# Side-chain preferences at the interface between a nanobody and ribonuclease VapC

An aspartate in a loop of the bacterial ribonuclease VapC distinguished the site examined here, as it was contacted by all three complementarity-determining regions (CDRs) of a 121-residue nanobody. All structures were computed, and the effect of each mutation was inferred from them rather than measured.

Target sequence: MYMLDTNTCIYVLKNRSEKLRKKFKAIRSLCISSVTYGELCFGIENGDPRLKEERYAQLDRFTQRLLIDPWDEEAARQYGLIRAFLKREGKIIGNNDLLIAAHARSLDAVLVTNNTKEFSRVPDLTLEDWTEN

Starting nanobody: EVQLVESGGGLVQPGGSLRLSCAASGFTFSMFSMGWFRQAPGQEREFVAAISATGRRADYSDSAEGRFTISRDNAKNTVYLQMNSLKPEDTGVYFCARLLDYRRPELVDVWGQGTQVTVSS

Predicted complex (target, then binder):
């Protein structure tokens, strides 16, 4: 299973790369966290009101091929564990990135992100960057 | 000090079973994936099995698939290897390992001392 972070979703929505589109369509198990979905919805609501309906239609088409996975109790257990571990190690990761890392680990998913430097601070989290392909 | 201590090795007849245990200490066990490796005399260590930090995903070598089961108990800081249908070619020293990523077993950062498994009639 592959989980896309918010920035990767934005990249895919805006990028016209045929190589990236083929990769997105070829993978059978794609998801995003409901946290990511909320961030994408925020971007629409905070944007130009005249484009809102069109951008929700685009978002709906994008999400038809993937699962919006609810951030649940198992993600929350991972969140507490990871947050405490990083605090003891004196390492910092952004708040929403921490929620997404916890969710990806709770599913044992590969996290697709271009922020590999930050996410590599989390043990047992497999990372891929699709923005350079 | 990070320590991994294996136990449960021994002599067993072909077709028999053994359960290996690895007691972990000195680190946050539930943050790390774990693995089992083995080494026959005169050979390099080879991957046997790996388990994710959550315990929900496991990966096996071709020779272990279908016969061996890796599991973990995060409350007891212990990882296990259940070995069934043992063959003479399974003979070797079995090592517990702490992994950086269960999907990348080449990334071992801590090794145990090993426990001997001998399969012969």
């Amino acid at each position: 299973m592959y989980m896309l972070d918010t920035n990767t979703c934005i990249y895919v929505l805006k990028n016209r790369s045929e190589k990236l589109r083929k990769k997105f369509k070829a993978i059978r198990s794609l998801c995003i966290s409901s946290v990511t979905y909320g961030e994408l919805c925020f971007g629409i609501e905070n944007g130009d009101p005249r484009l809102k309906e069109e951008r929700y239609a685009q978002l709906d088409r994008f999400t038809q091929r993937l699962l919006i996975d609810p951030w649940d109790e198992e993600a929350a257990r991972q969140y507490g564990l990871i947050r405490a571990f990083l605090k003891r190690e004196g390492k910092i990761i952004g708040n929403n990135d921490l929620l997404i890392a916890a969710h990806a680990r709770s599913l044992d998913a590969v996290l697709v992100t271009n922020n590999t430097k930050e996410f590599s601070r989390v043990p047992d989290l497999t990372l891929e960057d699709w923005t350079e392909n | 000090e990070v320590q991994l201590v294996e136990s449960g090795g021994g002599l067993v007849q072909p077709g028999g079973s053994l359960r290996l245990s690895c007691a972990a200490s000195g680190f946050t066990f539930s943050m790390f994936s774990m693995g089992w490796f083995r080494q026959a005399p005169g050979q390099e260590r080879e991957f046997v099995a790996a388990i994710s930090a959550t315990g929900r995903r496991a990966d096996y070598s071709d020779s272990a698939e279908g016969r061996f089961t890796i599991s973990r108990d995060n409350a007891k800081n212990t990882v296990y290897l259940q070995m069934n249908s043992l063959k003479p070619e399974d003979t070797g020293v079995y090592f517990c390992a702490r992994l950086l990523d269960y999907r990348r077993p080449e990334l071992v950062d801590v090794w145990g001392q090993g426990t001997q498994v001998t399969v012969s009639s």

Residues are numbered sequentially along each chain, not by an antibody scheme. Besides meeting this aspartate, D124, the binder's CDR1 lay against helical target residues including L81, I82 and F85, while CDR2 reached D108 and CDR3 met the strand residues V110 and T126. Each variant was made from, and compared with, the best design up to that point, termed the reference.

## R57S

Introducing R57S into the binder greatly raised its predicted affinity. The CDR2 arginine had only rested against target D108, whereas serine also hydrogen-bonded to it through both backbone and side chain. A smaller residue may have let the loop settle more closely around this aspartate. The variant became the reference.

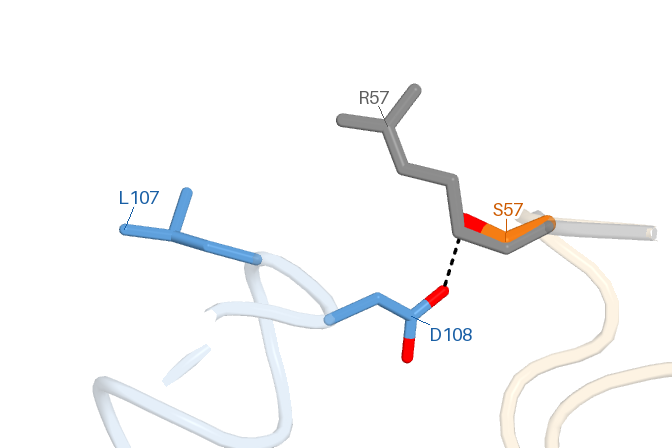
R57S beside target L107 and D108, with the old side chain in gray, the new one in orange and target residues in blue. Only one of the repeated predictions is pictured each time, with dashes for its possible hydrogen bonds; the text counts only contacts that most of the models share.

## R103S

The binder was changed by R103S, and a severe impairment of binding was predicted. The CDR3 arginine had lain across target V110 and T126, hydrogen-bonding to T126 and the backbone of D108. Serine only grazed T126, and binder D101 also lost its packing there. Serine was probably too short to span this surface, and the mutation was discarded.

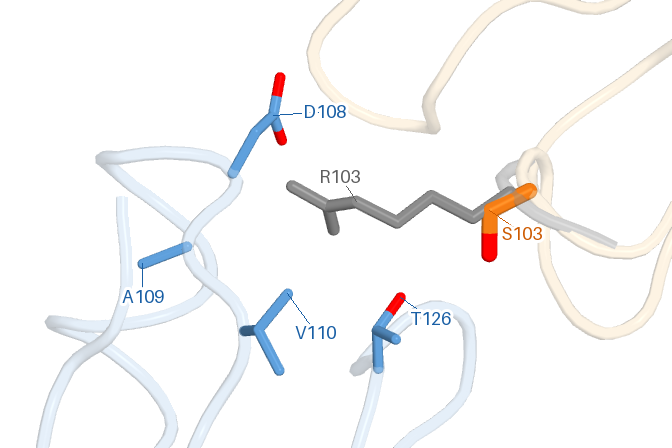
R103S with target D108, A109, V110 and T126.

## D101E

Carrying D101E, the binder was expected to attach about as firmly as before. In CDR3, glutamate kept the hydrogen bond to target T126 and avoided the nearby negative charge of D124, but no longer packed against T126. These effects may have cancelled, and the reference kept its aspartate.

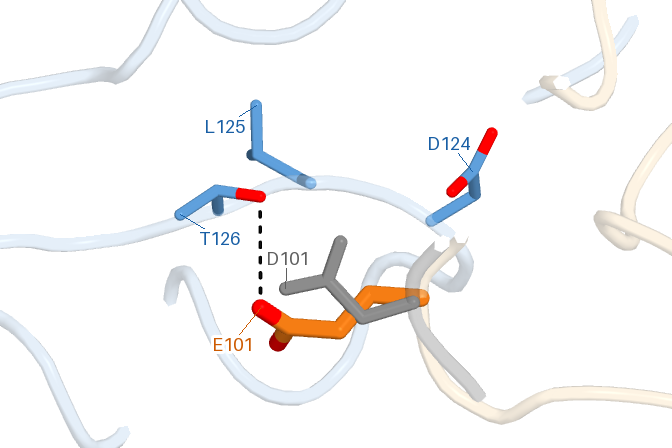
D101E with target D124, L125 and T126.

## D101R

Within the binder, D101R sharply decreased the computed affinity and was not retained. A positive charge might seem suited to the vicinity of target D124, yet no reliable binding arrangement emerged. The long arginine may have been unable to reproduce the aspartate's fit against target T126.

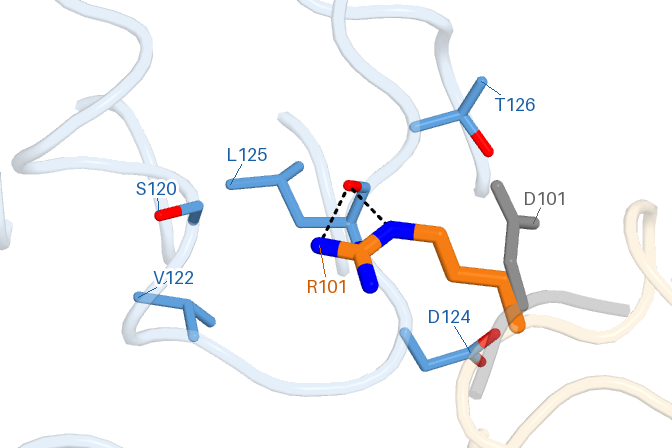
D101R with target S120, V122, D124, L125 and T126.

## A53V

With A53V, binding was predicted to be badly compromised. The CDR2 alanine had nestled against target D124 and hydrogen-bonded to it through the backbone. The valine variant could not be placed with confidence, so crowding by its branched side chain remained an inference. Alanine was kept.

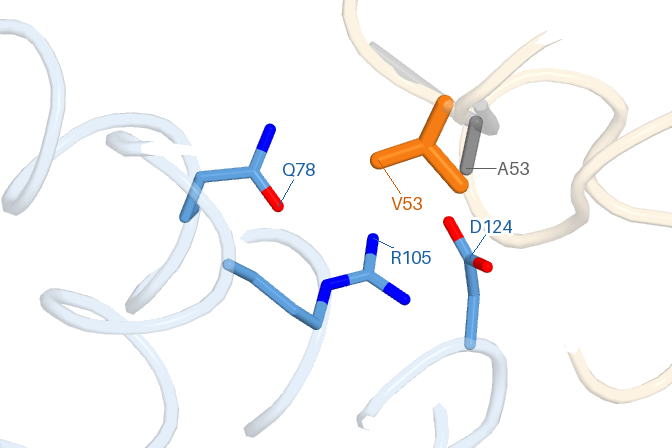
A53V with target Q78, R105 and D124.

## L100K

For L100K, the computed verdict on binding was neutral. Leucine and lysine made the same main-chain hydrogen bond from CDR3 to the backbone of target D124. This contact did not involve the side chain, which plausibly explained the tolerance. The reference was unchanged.

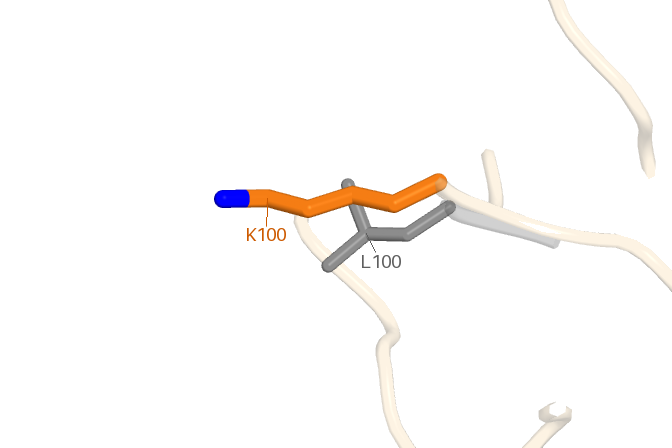
L100K, with no target residue close enough to be drawn.

## A53Y

Introducing A53Y greatly lowered the predicted affinity, and the variant was set aside. No dependable arrangement replaced the alanine's close contact with target D124. Together with the valine result, this suggested that the position had little room beyond a methyl group.

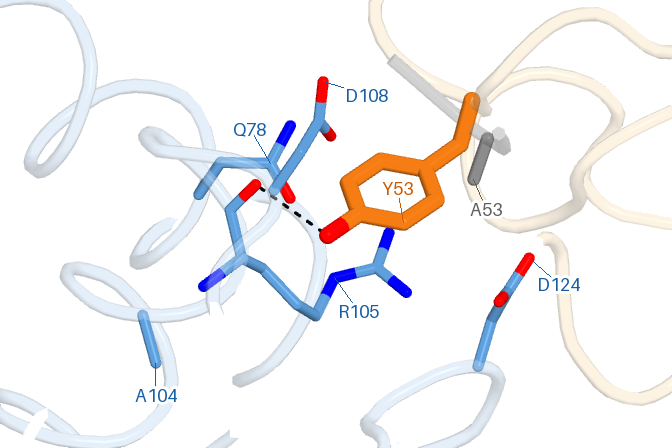
A53Y with target Q78, A104, R105, D108 and D124.

## M31F

When the binder was changed by M31F, a large loss of modelled binding followed. The CDR1 methionine had fitted among target L81, I82, F85, R105 and P123, with its backbone hydrogen-bonded to R105. The placement of the phenylalanine variant was uncertain, but a rigid ring presumably suited this largely nonpolar patch less well than a flexible chain. Methionine stayed.

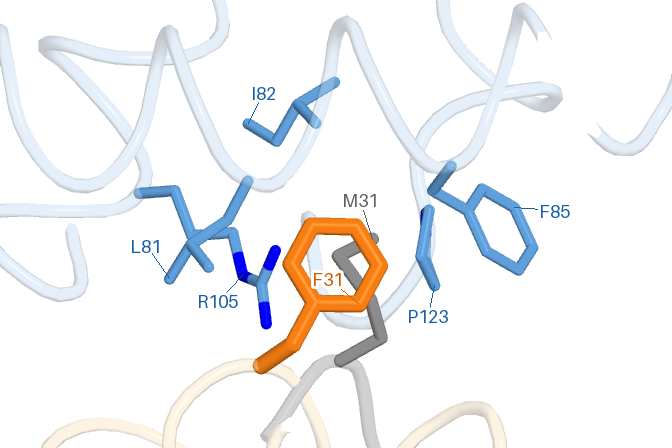
M31F with target L81, I82, F85, R105 and P123.

## D101V

Carrying D101V, the binder was expected to attach less firmly, so the reference stood. Valine still lay against target T126 and removed the like charge near D124, but could not form the hydrogen bond to T126. Since glutamate had kept that bond without penalty, it seemed to matter more than relief of the repulsion.

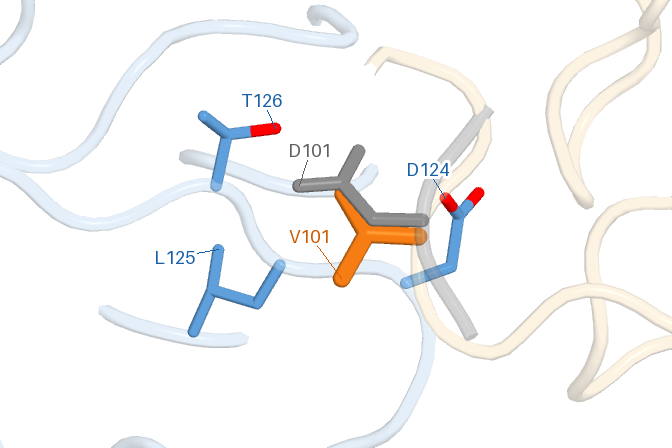
D101V with target D124, L125 and T126.

## S30E

The S30E mutation increased the binder's predicted affinity. This CDR1 position kept its backbone hydrogen bond to target R105, and glutamate added packing against L81. Its methylene groups may have extended the nonpolar contact begun by the neighbouring binder residue M31. S30E joined R57S in the reference.

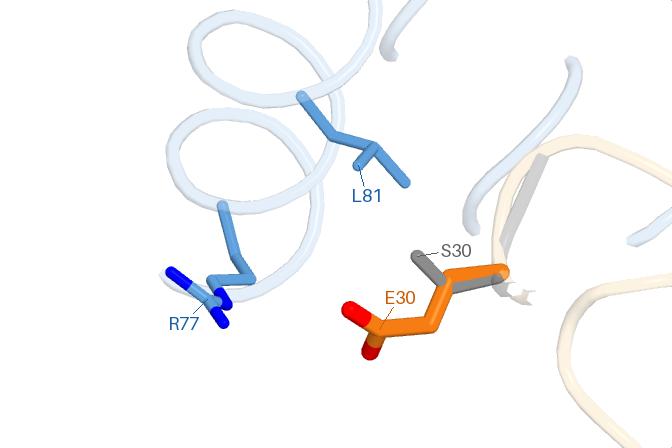
S30E with target R77 and L81.

## M31L/T54Y/D101H

With M31L/T54Y/D101H, binding was predicted to be severely compromised. The mutations replaced the methionine in the target's nonpolar patch, a CDR2 threonine hydrogen-bonded to target D108, and the aspartate bonded to target T126. With every CDR altered and no trustworthy geometry to inspect, the loss could not be assigned to any one mutation. None was carried forward.

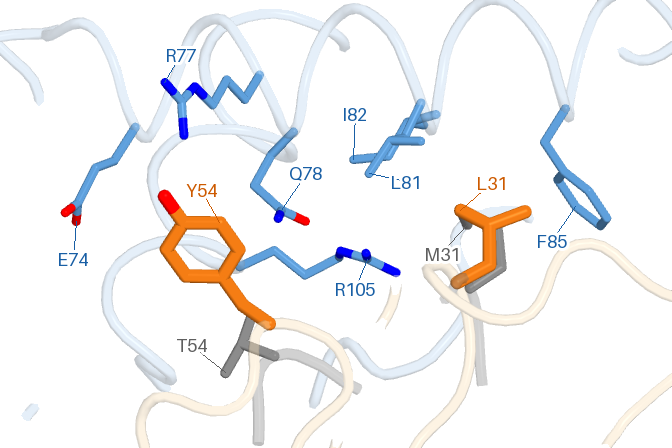
M31L and T54Y with target E74, R77, Q78, L81, I82, F85 and R105.

## R56K

For R56K, the computed verdict on binding was favorable. In the reference, this CDR2 arginine hydrogen-bonded to the backbone of target S106 but lacked the salt bridge to E74 seen in the starting design. Lysine made both contacts, perhaps because its compact charged tip fitted more easily between them. The mutation was added to the reference.

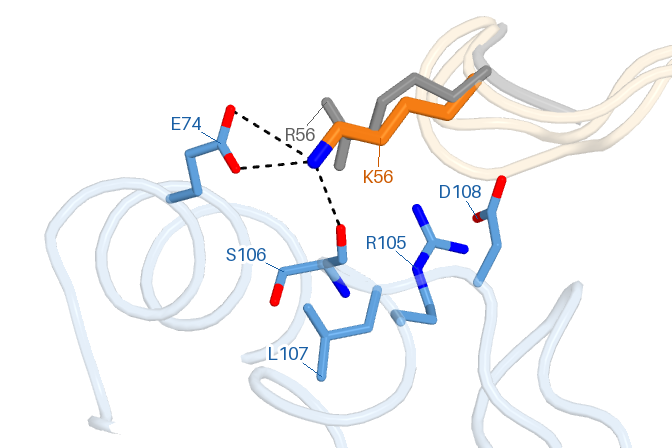
R56K with target E74, R105, S106, L107 and D108.

## S57G

Introducing S57G left the predicted affinity about the same, and serine was retained. Glycine scarcely reached target D108, and binder S52 and T54 also lost their hydrogen bonds to it. In apparent compensation, binder Y102 gained packing and a hydrogen bond with D108, and R103 formed a salt bridge to it. The earlier benefit of R57S may therefore have owed more to removing arginine than to adding a hydroxyl.

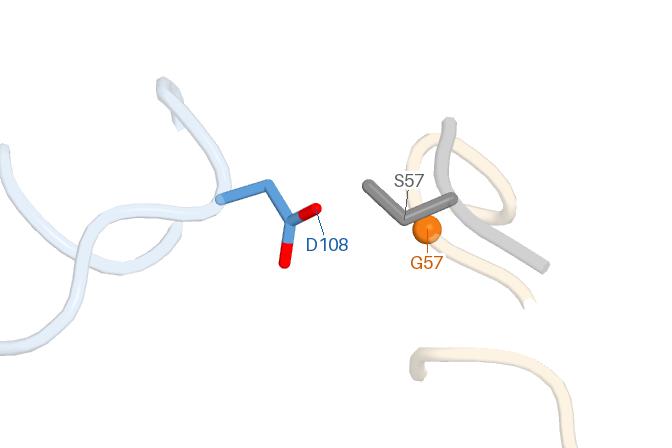
S57G with target D108.

## F32V

The binder was changed by F32V, which strongly impaired modelled binding. The CDR1 phenylalanine had leaned on target F85 and P123, whereas valine made no consistent contact. Packing was also lost between binder S33 and target D124, and between binder D101 and target T126. The ring, which was kept, thus appeared to help seat other parts of the interface.

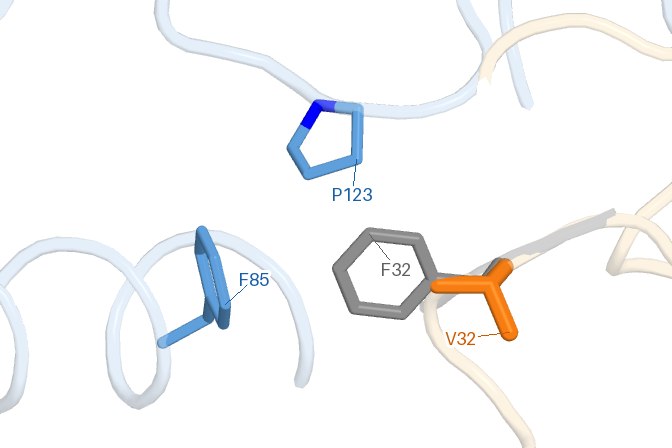
F32V with target F85 and P123.

## S57F/R103K/R104K

Carrying S57F/R103K/R104K, the binder was expected to attach far less firmly. Phenylalanine rested on target L107 and D108, but the hydrogen bonds to D108 from binder positions 52, 54 and 57 disappeared. K103 gained a salt bridge to D108 while losing the contact with V110 and the hydrogen bond to T126, and binder position 104 remained peripheral. New contacts from binder Y102 to D108 apparently did not make up the difference. The individual effects could not be separated, and the variant was dropped.

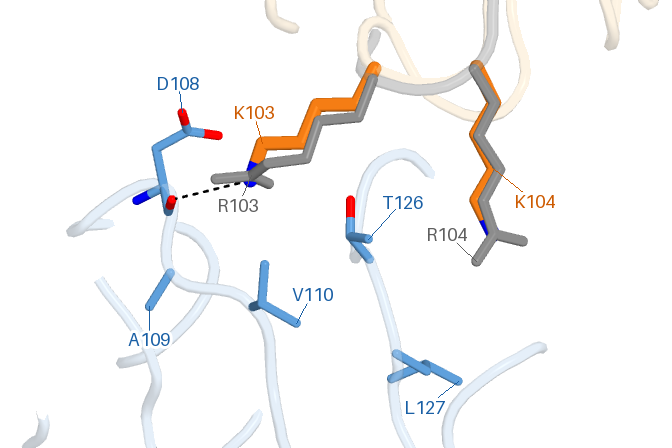
R103K and R104K with target D108, A109, V110, T126 and L127.

## F32Y/S33G/Y102W

Within the binder, F32Y/S33G/Y102W increased the computed affinity. Tyrosine preserved the aromatic contact with target F85 and P123. Glycine gave up the serine's hydrogen bond and packing with target D124, while tryptophan in CDR3 kept a backbone hydrogen bond to D124 and newly packed against it. Glycine may have made room for the larger ring, although no variant isolated these effects. All three mutations entered the reference.

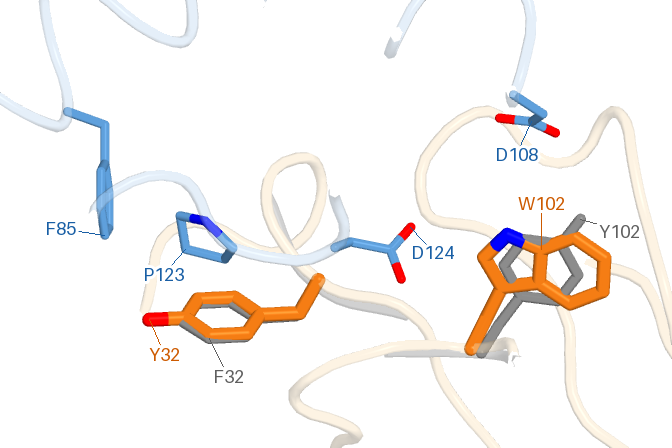
F32Y and Y102W with target F85, D108, P123 and D124.

## T28D/D101R/R103Y

With T28D/D101R/R103Y, binding was predicted to be heavily compromised, and the reference stood. In CDR1, aspartate exchanged a hydrogen bond to target R88 for a salt bridge and touched F85, but approached the like-charged E89. R101 shifted from target T126 to L125, and Y103 kept only the packing against T126. Binder Y32 also lost contact with F85, and L100 its backbone bond to D124. The CDR3 mutations were plausible causes, given the earlier single variants, but the share of T28D remained unknown.

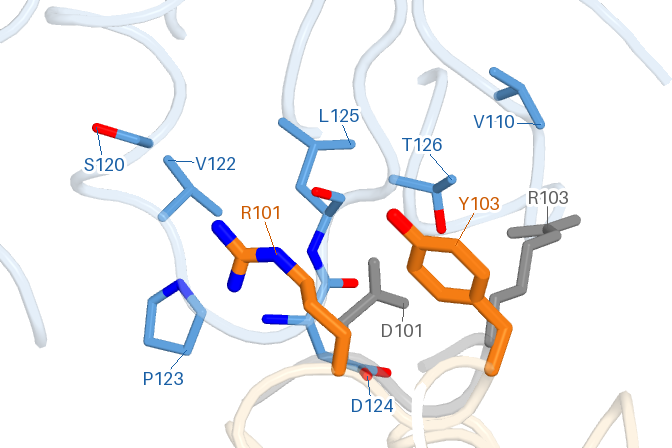
D101R and R103Y with target residues including V110, D124, L125 and T126.

## The resulting interface

The best design overall carried S30E/F32Y/S33G/R56K/R57S/Y102W. It was predicted to bind far better than the starting nanobody, and its interface was modelled with confidence.

Final nanobody: EVQLVESGGGLVQPGGSLRLSCAASGFTFEMYGMGWFRQAPGQEREFVAAISATGKSADYSDSAEGRFTISRDNAKNTVYLQMNSLKPEDTGVYFCARLLDWRRPELVDVWGQGTQVTVSS

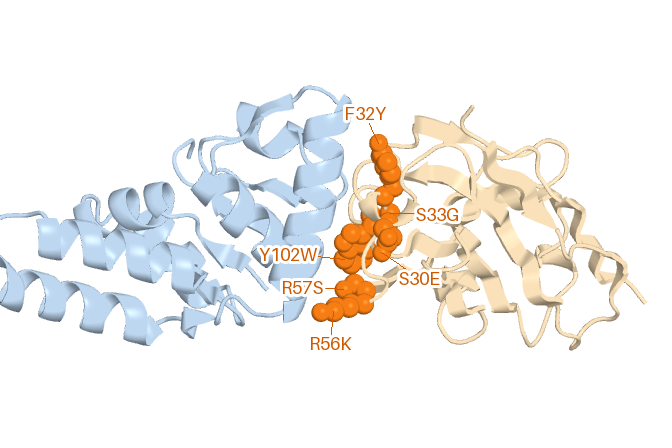
The whole final complex, with the target in pale blue, the binder in pale orange and side chains that differ from the start as orange spheres.

Against the target's nonpolar patch around L81, F85 and P123, the predictions favored a flexible methionine at binder position 31, an aromatic ring at 32 and glutamate over serine at 30. In CDR2, they favored alanine at 53 against target D124, lysine at 56 reaching E74, and a small residue at 57 beside D108, which binder S52 and T54 also hydrogen-bonded. In CDR3, they favored an acidic residue at 101 bonded to target T126, and arginine at 103 spanning D108, V110 and T126. Tryptophan at 102 was supported only together with Y32 and G33, while position 100 bound through its backbone and tolerated lysine. The changes to avoid were added bulk at 53, large residues at 57, phenylalanine at 31, loss of the ring at 32, arginine or valine at 101, and replacement of the arginine at 103.